Engineer: A tryptophan on a helix is the landmark of this site on a NIPSNAP family protein from Oscillospiraceae. The binder is a nanobody, numbered sequentially rather than by an antibody scheme.

Target: MYELRIYHINPGKLDLVVQRFEQHTFHIFERLGIQVVDFWVDCSGDDTLYYIVKWADKAEMDEKWGLFVDDAEWKAAYADSEKDGETVHTIENHLMERLAGAPQNWA

Starting nanobody: DVQLVESGGGLVQAGGSLGLSCAASGTVSSSMKPGWYRQAPGKQREMVATSNIGLPPYYADSAKGRFTISRDNAKNTVYLQMNSLKPEDTAVYYCNYRVRRSSDYEEEYWGQGTQVTVSS

Structure prediction before any mutation:
């Protein structure tokens, strides 16, 4: 099972969110065993960050997101990035399956 | 479409507590961000708390440490627990759900509001 996450970021806040991911979120995901396929930023000038997470099932997803939200390093990083206003306006998530028979194309 | 109904408002003395609820009917997804807003007489509506999926709740400075937003996705309900209430908290409280579909398009749904009155 896969989860597409789309962060719609407030104007002028993209670099703060990217820095938070680079300095904290990537590491926290590894420590908690949250398996990310990859991360992307929008090419069209929208302040938007995309990433896909691989989950065994919904139970793992709910457990791991719970651990993430409660993580002490994450809470501190979030408080710091949000000190001058909310950085992320909204987040979409979409639960997905790979198409049956789709080839594995990532190197 | 989504319909939202707030409940739990009322009259309370300063220092007291109230719990607000917002029941959603219709299609609500995890991509929709719940929030609580308030409007005092003669003032603009202001954000009190919001809860993006996968992020800690975000609070206005006036609410930090006193108010707690939570959600129960199984019941399609979002809550606002308000403690240590002050007369300045007197307002109509609105719940809201929003989702951005593109850079130029956002869907918003609002409740009709519930009155909270804090006596001095």
């Amino acid at each position: 099972m896969y989860e597409l996450r789309i962060y719609h970021i407030n104007p002028g806040k993209l670099d703060l969110v990217v820095q938070r991911f680079e300095q904290h979120t990537f590491h926290i995901f590894e420590r908690l065993g949250i398996q990310v396929v990859d991360f992307w930023v929008d090419c069209s000038g929208d302040d938007t960050l995309y990433y896909i997470v691989k989950w065994a099932d919904k139970a793992e997803m709910d457990e791991k997101w719970g651990l993430f939200v409660d993580d002490a390093e994450w809470k501190a990083a979030y408080a710091d990035s949000e000190k001058d206003g909310e950085t992320v306006h909204t987040i979409e998530n979409h639960l997905m399956e790979r198409l049956a028979g789709a080839p594995q194309n990532w190197a | 479409d989504v319909q939202l109904v707030e409940s739990g408002g009322g009259l309370v003395q300063a220092g007291g507590s109230l719990g607000l609820s917002c029941a959603a009917s219709g299609t609500v997804s995890s991509s929709m961000k719940p929030g609580w807003y308030r409007q005092a007489p003669g003032k603009q509506r202001e954000m009190v708390a919001t809860s993006n999926i996968g992020l800690p709740p975000y609070y206005a400075d006036s609410a930090k440490g006193r108010f707690t937003i939570s959600r129960d996705n199984a019941k399609n309900t979002v809550y606002l627990q308000m403690n240590s209430l002050k007369p300045e908290d007197t307002a109509v409280y609105y719940c809201n759900y929003r989702v951005r579909r593109s850079s130029d398009y956002e869907e918003e749904y609002w409740g009709q509001g519930t009155q909270v009155t804090v006596s001095s």

How do they meet?

Analyst: The nanobody's CDR2 lies against that tryptophan, target Trp74, while all three CDRs reach the target strand running from His89 to Asn93. Every structure and outcome here is computed by a model, not measured.

Engineer: The first step is S103R in CDR3, where serine hydrogen-bonds to target Asp46. What happens?

Analyst: It scores level with the start, which remains the current lead. Arginine rests against Asp46 without the hydrogen bond, apparently an even trade.

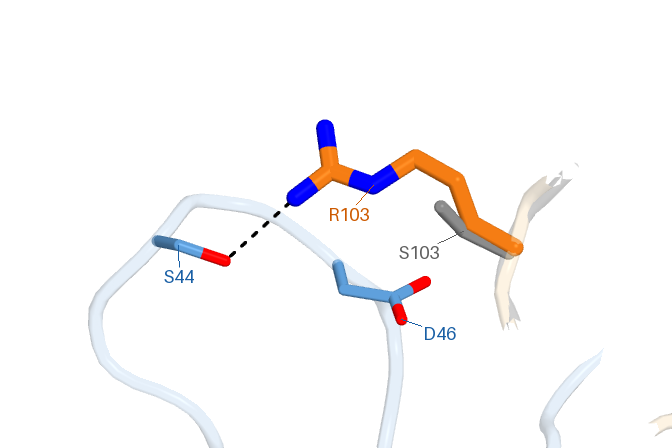
S103R beside target Ser44 and Asp46, with the old side chain gray, the new one orange and target residues blue. Each close-up shows one of several predicted models, with close polar atoms joined by dashes; the text goes by what most predictions agree on, which may be fewer bonds.

Engineer: Gly54 in CDR2 only grazes target Arg5, Phe68, Val69 and Trp74. What about G54N?

Analyst: It is predicted to bind far more tightly and becomes the current lead. Asparagine hydrogen-bonds to target Arg5 and lies against it and Trp65, probably filling spare room with a polar partner for the arginine. The binder's Arg100 also gains a hydrogen bond to target His89.

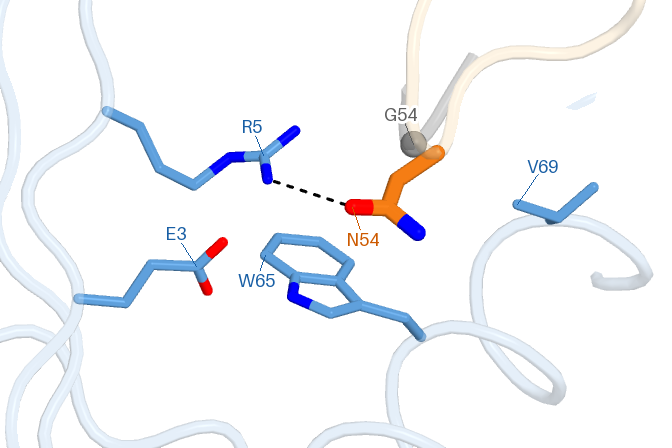
G54N with target Arg5, Trp65 and Val69.

Engineer: P56N replaces the CDR2 proline resting on target Trp74 and Tyr78. How does it fare?

Analyst: It scores far below the current lead, with no reliable placement on the target. Proline's rigid, nonpolar ring may both shape the loop and suit those aromatics.

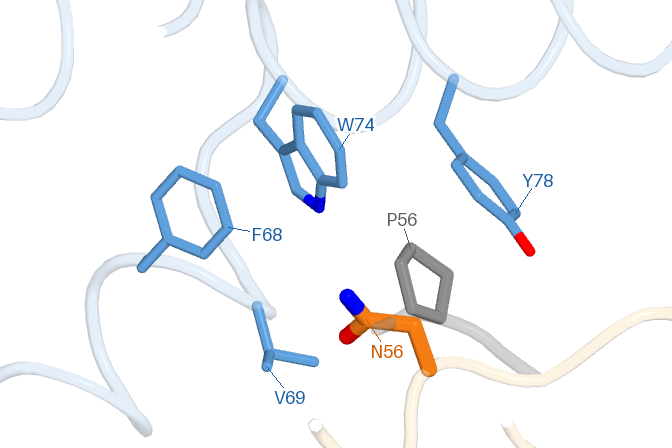
P56N laid onto the earlier pose, near target Trp74 and Tyr78.

Engineer: And K33H/N52W/L55Y? CDR1's Lys33 forms a salt bridge with target Glu86 and contacts His89 and Thr90. In CDR2, Asn52 hydrogen-bonds to the target backbone at Val88, His89 and Ile91, and Leu55 touches target Trp74, Tyr78 and Ile91.

Analyst: Together they are expected to hurt greatly, and no trustworthy pose emerges. Lost charge or added bulk could be responsible, but no single replacement can be blamed.

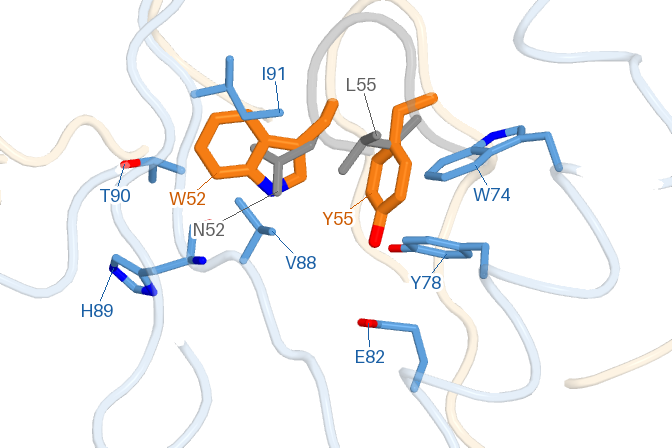
L55Y and N52W laid onto the earlier pose, with target Trp74, Tyr78, His89 and Ile91.

Engineer: Y58K/R98Y/S103N changes a CDR2 tyrosine lying on target Glu82, Gly85 and Glu86, plus the CDR3 residues meeting target Thr90 and Asp46. The result?

Analyst: The modelled interface deteriorates. Lys58 touches only target Glu86, Tyr98 meets target His89 and Thr90, and Asn103 keeps the bond to target Asp46. The binder's Thr50 and Arg100 lose their hydrogen bonds to target Glu86 and His89, respectively. These losses may explain it, though the replacements' shares are unclear.

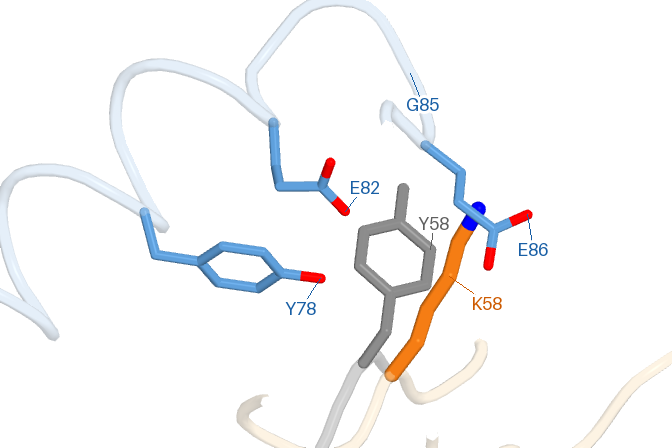
Y58K with target Glu82, Gly85 and Glu86.

Engineer: What of N54I, replacing the asparagine that bonds to target Arg5 and touches Trp65?

Analyst: It is predicted to impair binding severely. Isoleucine reaches target Trp65, Phe68 and Val69 but cannot bond to Arg5, and binder Arg100 loses hydrogen bonds to target His89 and Thr90. Hydrophobic contact seems a poor substitute for the polar link.

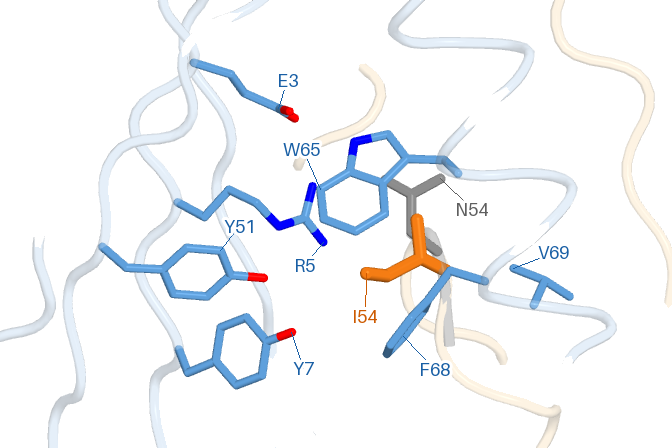
N54I among target Arg5, Trp65, Phe68 and Val69.

Engineer: N52Q lengthens the amide that bonds to the target backbone at Val88, His89 and Ile91. Does that matter?

Analyst: This variant is predicted to bind more weakly. Glutamine loses the Val88 bond, and binder Arg98 leaves target Thr90. The extra length may fit less well in this particular design.

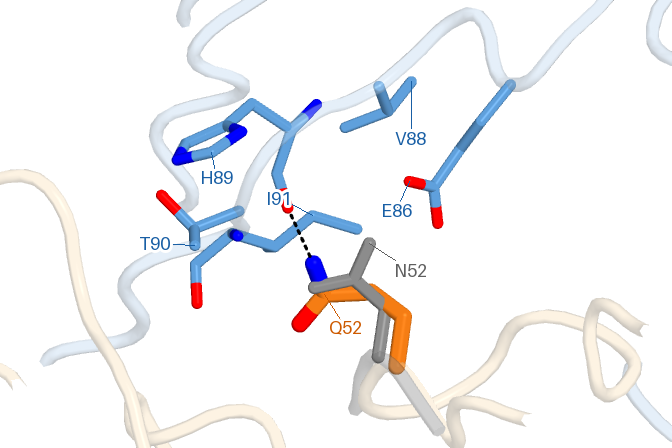
N52Q beside target Val88, His89, Thr90 and Ile91.

Engineer: How about R98F, at the CDR3 arginine touching target Thr90?

Analyst: It scores below the current lead. Phenylalanine meets target His89 instead, while binder Arg100 loses its His89 contacts and its backbone bond to target His8. Tyr98 came with a similar loss at His89, so a ring here may displace Arg100.

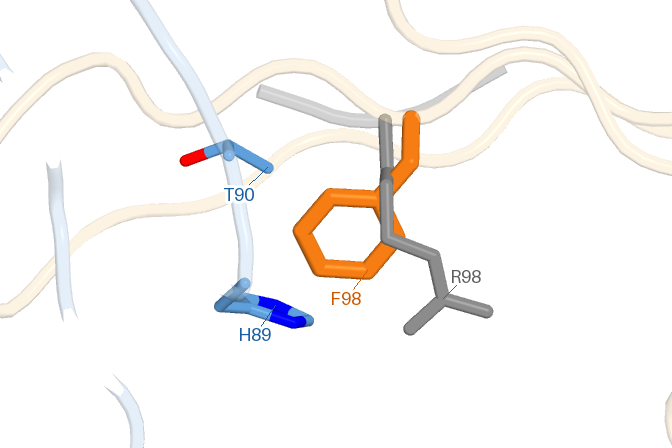
R98F with target His89 and Thr90.

Engineer: K33H/P57F/R100Y replaces the lysine paired with target Glu86, a CDR2 proline without steady contact, and the CDR3 arginine engaging target His8, His89 and Thr90. What follows?

Analyst: A large predicted impairment of binding, with no dependable pose. Both combinations containing K33H fare this way, which casts suspicion on losing the salt bridge without isolating it.

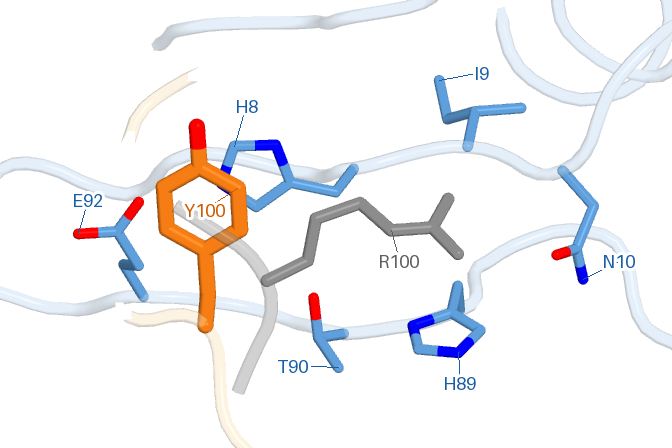
R100Y near target His8, His89 and Thr90.

Engineer: The current lead still carries only G54N. What does L55F do, where leucine touches target Trp74, Tyr78 and Ile91?

Analyst: The modelled interface improves, making this the current lead. Phenylalanine keeps those partners and adds target Tyr7 and Val88, likely filling the hydrophobic pocket more fully. That seems to outweigh Asn52 losing its bond to target Ile91 and contact with Thr90, and Asn54 packing less against target Arg5.

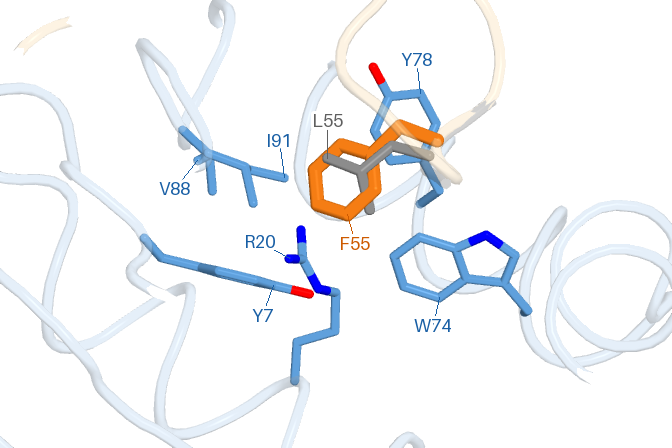
L55F among target Tyr7, Trp74, Tyr78, Val88 and Ile91.

Engineer: And P56M? Here the proline sits on target Trp74 and Tyr78, its backbone bonding to the latter.

Analyst: That is expected to hurt badly. Methionine touches both aromatics and target Lys75, and binder Asn52 regains its lost contacts, but the Tyr78 bond disappears. With polar and nonpolar replacements both faring poorly, proline's shape is probably what counts.

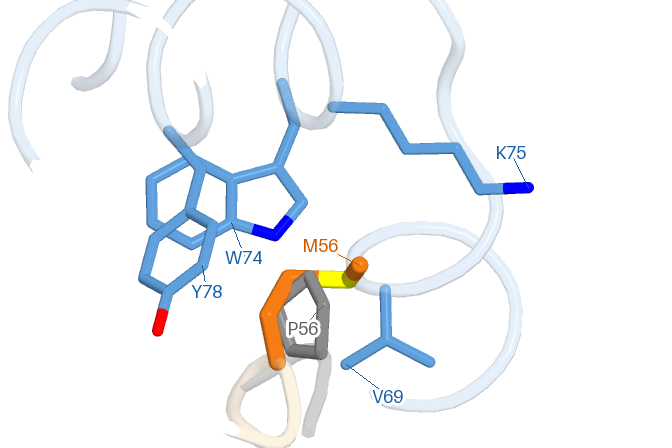
P56M with target Trp74, Lys75 and Tyr78.

Engineer: N54D/F55Y/V99P alters the partner of target Arg5, the pocket phenylalanine, and a CDR3 valine brushing target Thr90 and Glu92. Where does it land?

Analyst: It scores far below the current lead, and its placement is too uncertain to read contacts. A partly buried charge, a hydroxyl in the pocket or a constrained backbone could each contribute.

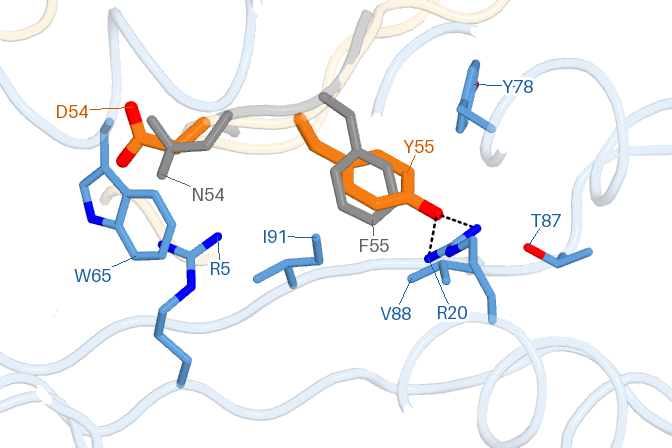
F55Y and N54D near target Arg5, Trp65, Tyr78 and Ile91.

Engineer: Arg100 bonds through its backbone to target His8 and Thr90, lies against His8 and His89, and also hydrogen-bonds to His89. What about R100K?

Analyst: Predicted binding is essentially unchanged, so the current lead stays. Lysine keeps everything except the His89 hydrogen bond, suggesting that bond adds little.

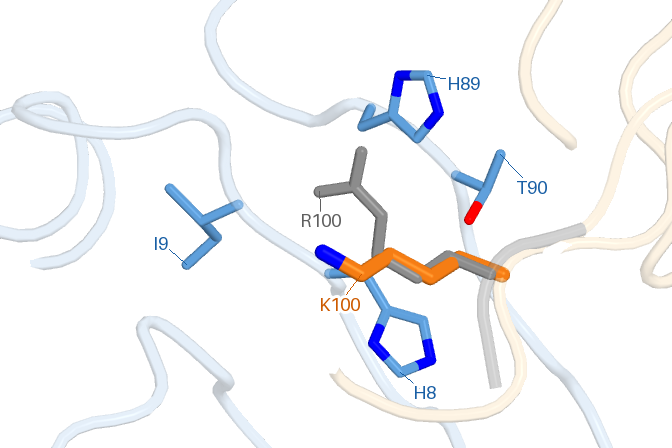
R100K with target His8, His89 and Thr90.

Engineer: N52G removes the side chain now bonding to the target backbone at Val88 and His89. Its effect?

Analyst: The modelled interface deteriorates sharply. Glycine makes no lasting contact, and binder Glu106 stops packing against target His89. The amide probably anchors CDR2 to the strand.

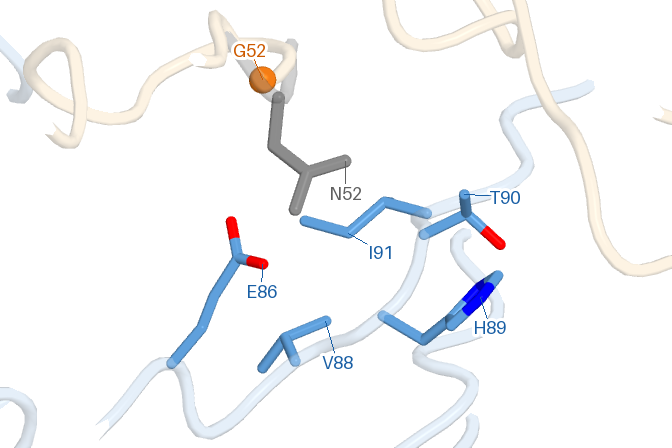
N52G beside target Val88, His89 and Ile91.

Engineer: N52Q/S103R/Y105D changes that same asparagine, the serine now just skimming target Asp46, and a CDR3 tyrosine with no steady contact. How does it compare?

Analyst: It scores above the current lead and takes its place. Gln52 bonds to the target backbone at Val88, His89 and Ile91, and Arg103 forms a salt bridge with target Asp46. Binder Arg101 gains contact with target Glu92, while Tyr58 loses its bond to the backbone of target Glu86. Neither N52Q nor S103R is expected to help alone in the earlier designs, so the gain may depend on their pairing, on Asp105 or on having Phe55.

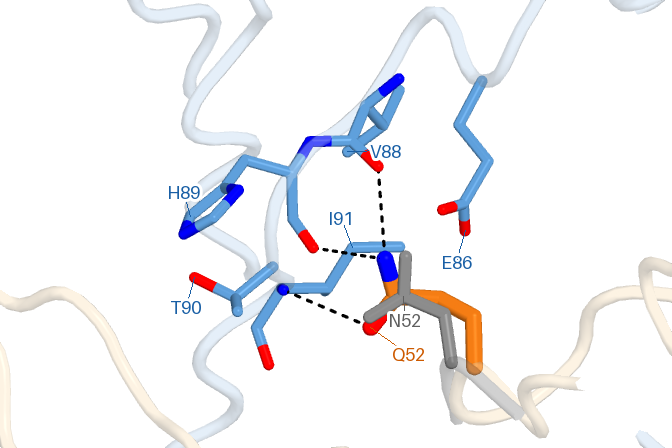
N52Q with target Val88, His89, Thr90 and Ile91.

Engineer: Q52N/F55L/V99R reverts the strand-binding glutamine and the pocket phenylalanine, and replaces the valine grazing target Thr90 and Glu92. What then?

Analyst: It is predicted to bind more weakly. Asn52 keeps the backbone bonds and Arg99 forms a salt bridge with target Glu92, but Leu55 misses target Tyr7. Binder Ser31 loses a bond to target Asn93, and Arg101 leaves target Glu92. An emptier pocket would fit the earlier L55F result, though this step doesn't isolate it.

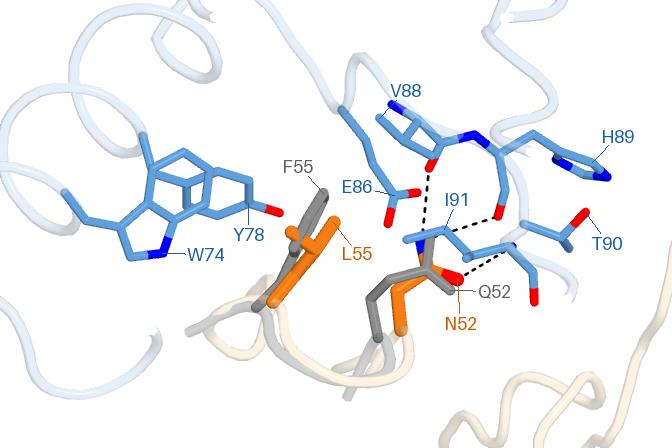
F55L and Q52N with target Trp74, Tyr78, Val88 and Ile91.

Engineer: Which design comes out best overall?

Analyst: The one carrying N52Q/G54N/L55F/S103R/Y105D. It is predicted to bind far more tightly than the start, with a confidently modelled interface.

Final nanobody: DVQLVESGGGLVQAGGSLGLSCAASGTVSSSMKPGWYRQAPGKQREMVATSQINFPPYYADSAKGRFTISRDNAKNTVYLQMNSLKPEDTAVYYCNYRVRRSRDDEEEYWGQGTQVTVSS

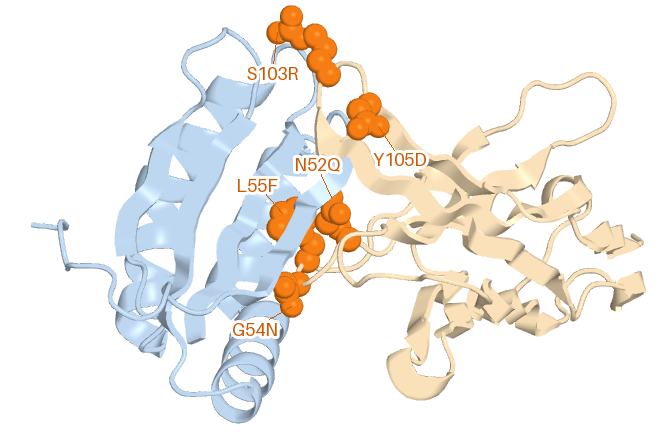
The whole final complex, with the target pale blue, the binder pale orange and side chains that differ from the start as orange spheres.

Engineer: So what does this target want from a binder?

Analyst: The predictions favor a closely fitted CDR2: an amide at 52 for the target backbone from Val88 to Ile91, asparagine at 54 for target Arg5, phenylalanine at 55 for the hydrophobic pocket, and proline at 56 against target Trp74 and Tyr78. Whether asparagine or glutamine suits 52 seems to depend on the surrounding sequence. In CDR3, they favor arginine at 98 and accept arginine or lysine at 100. Lys33 and Tyr58 near target Glu86, and Arg103 opposite target Asp46, also look useful, though that support comes only from combined replacements.

They disfavor glycine at 52, isoleucine at 54, replacing Pro56 and an aromatic ring at 98. Touching more of the target is not enough when it costs a well-placed polar bond or the loop's likely shape.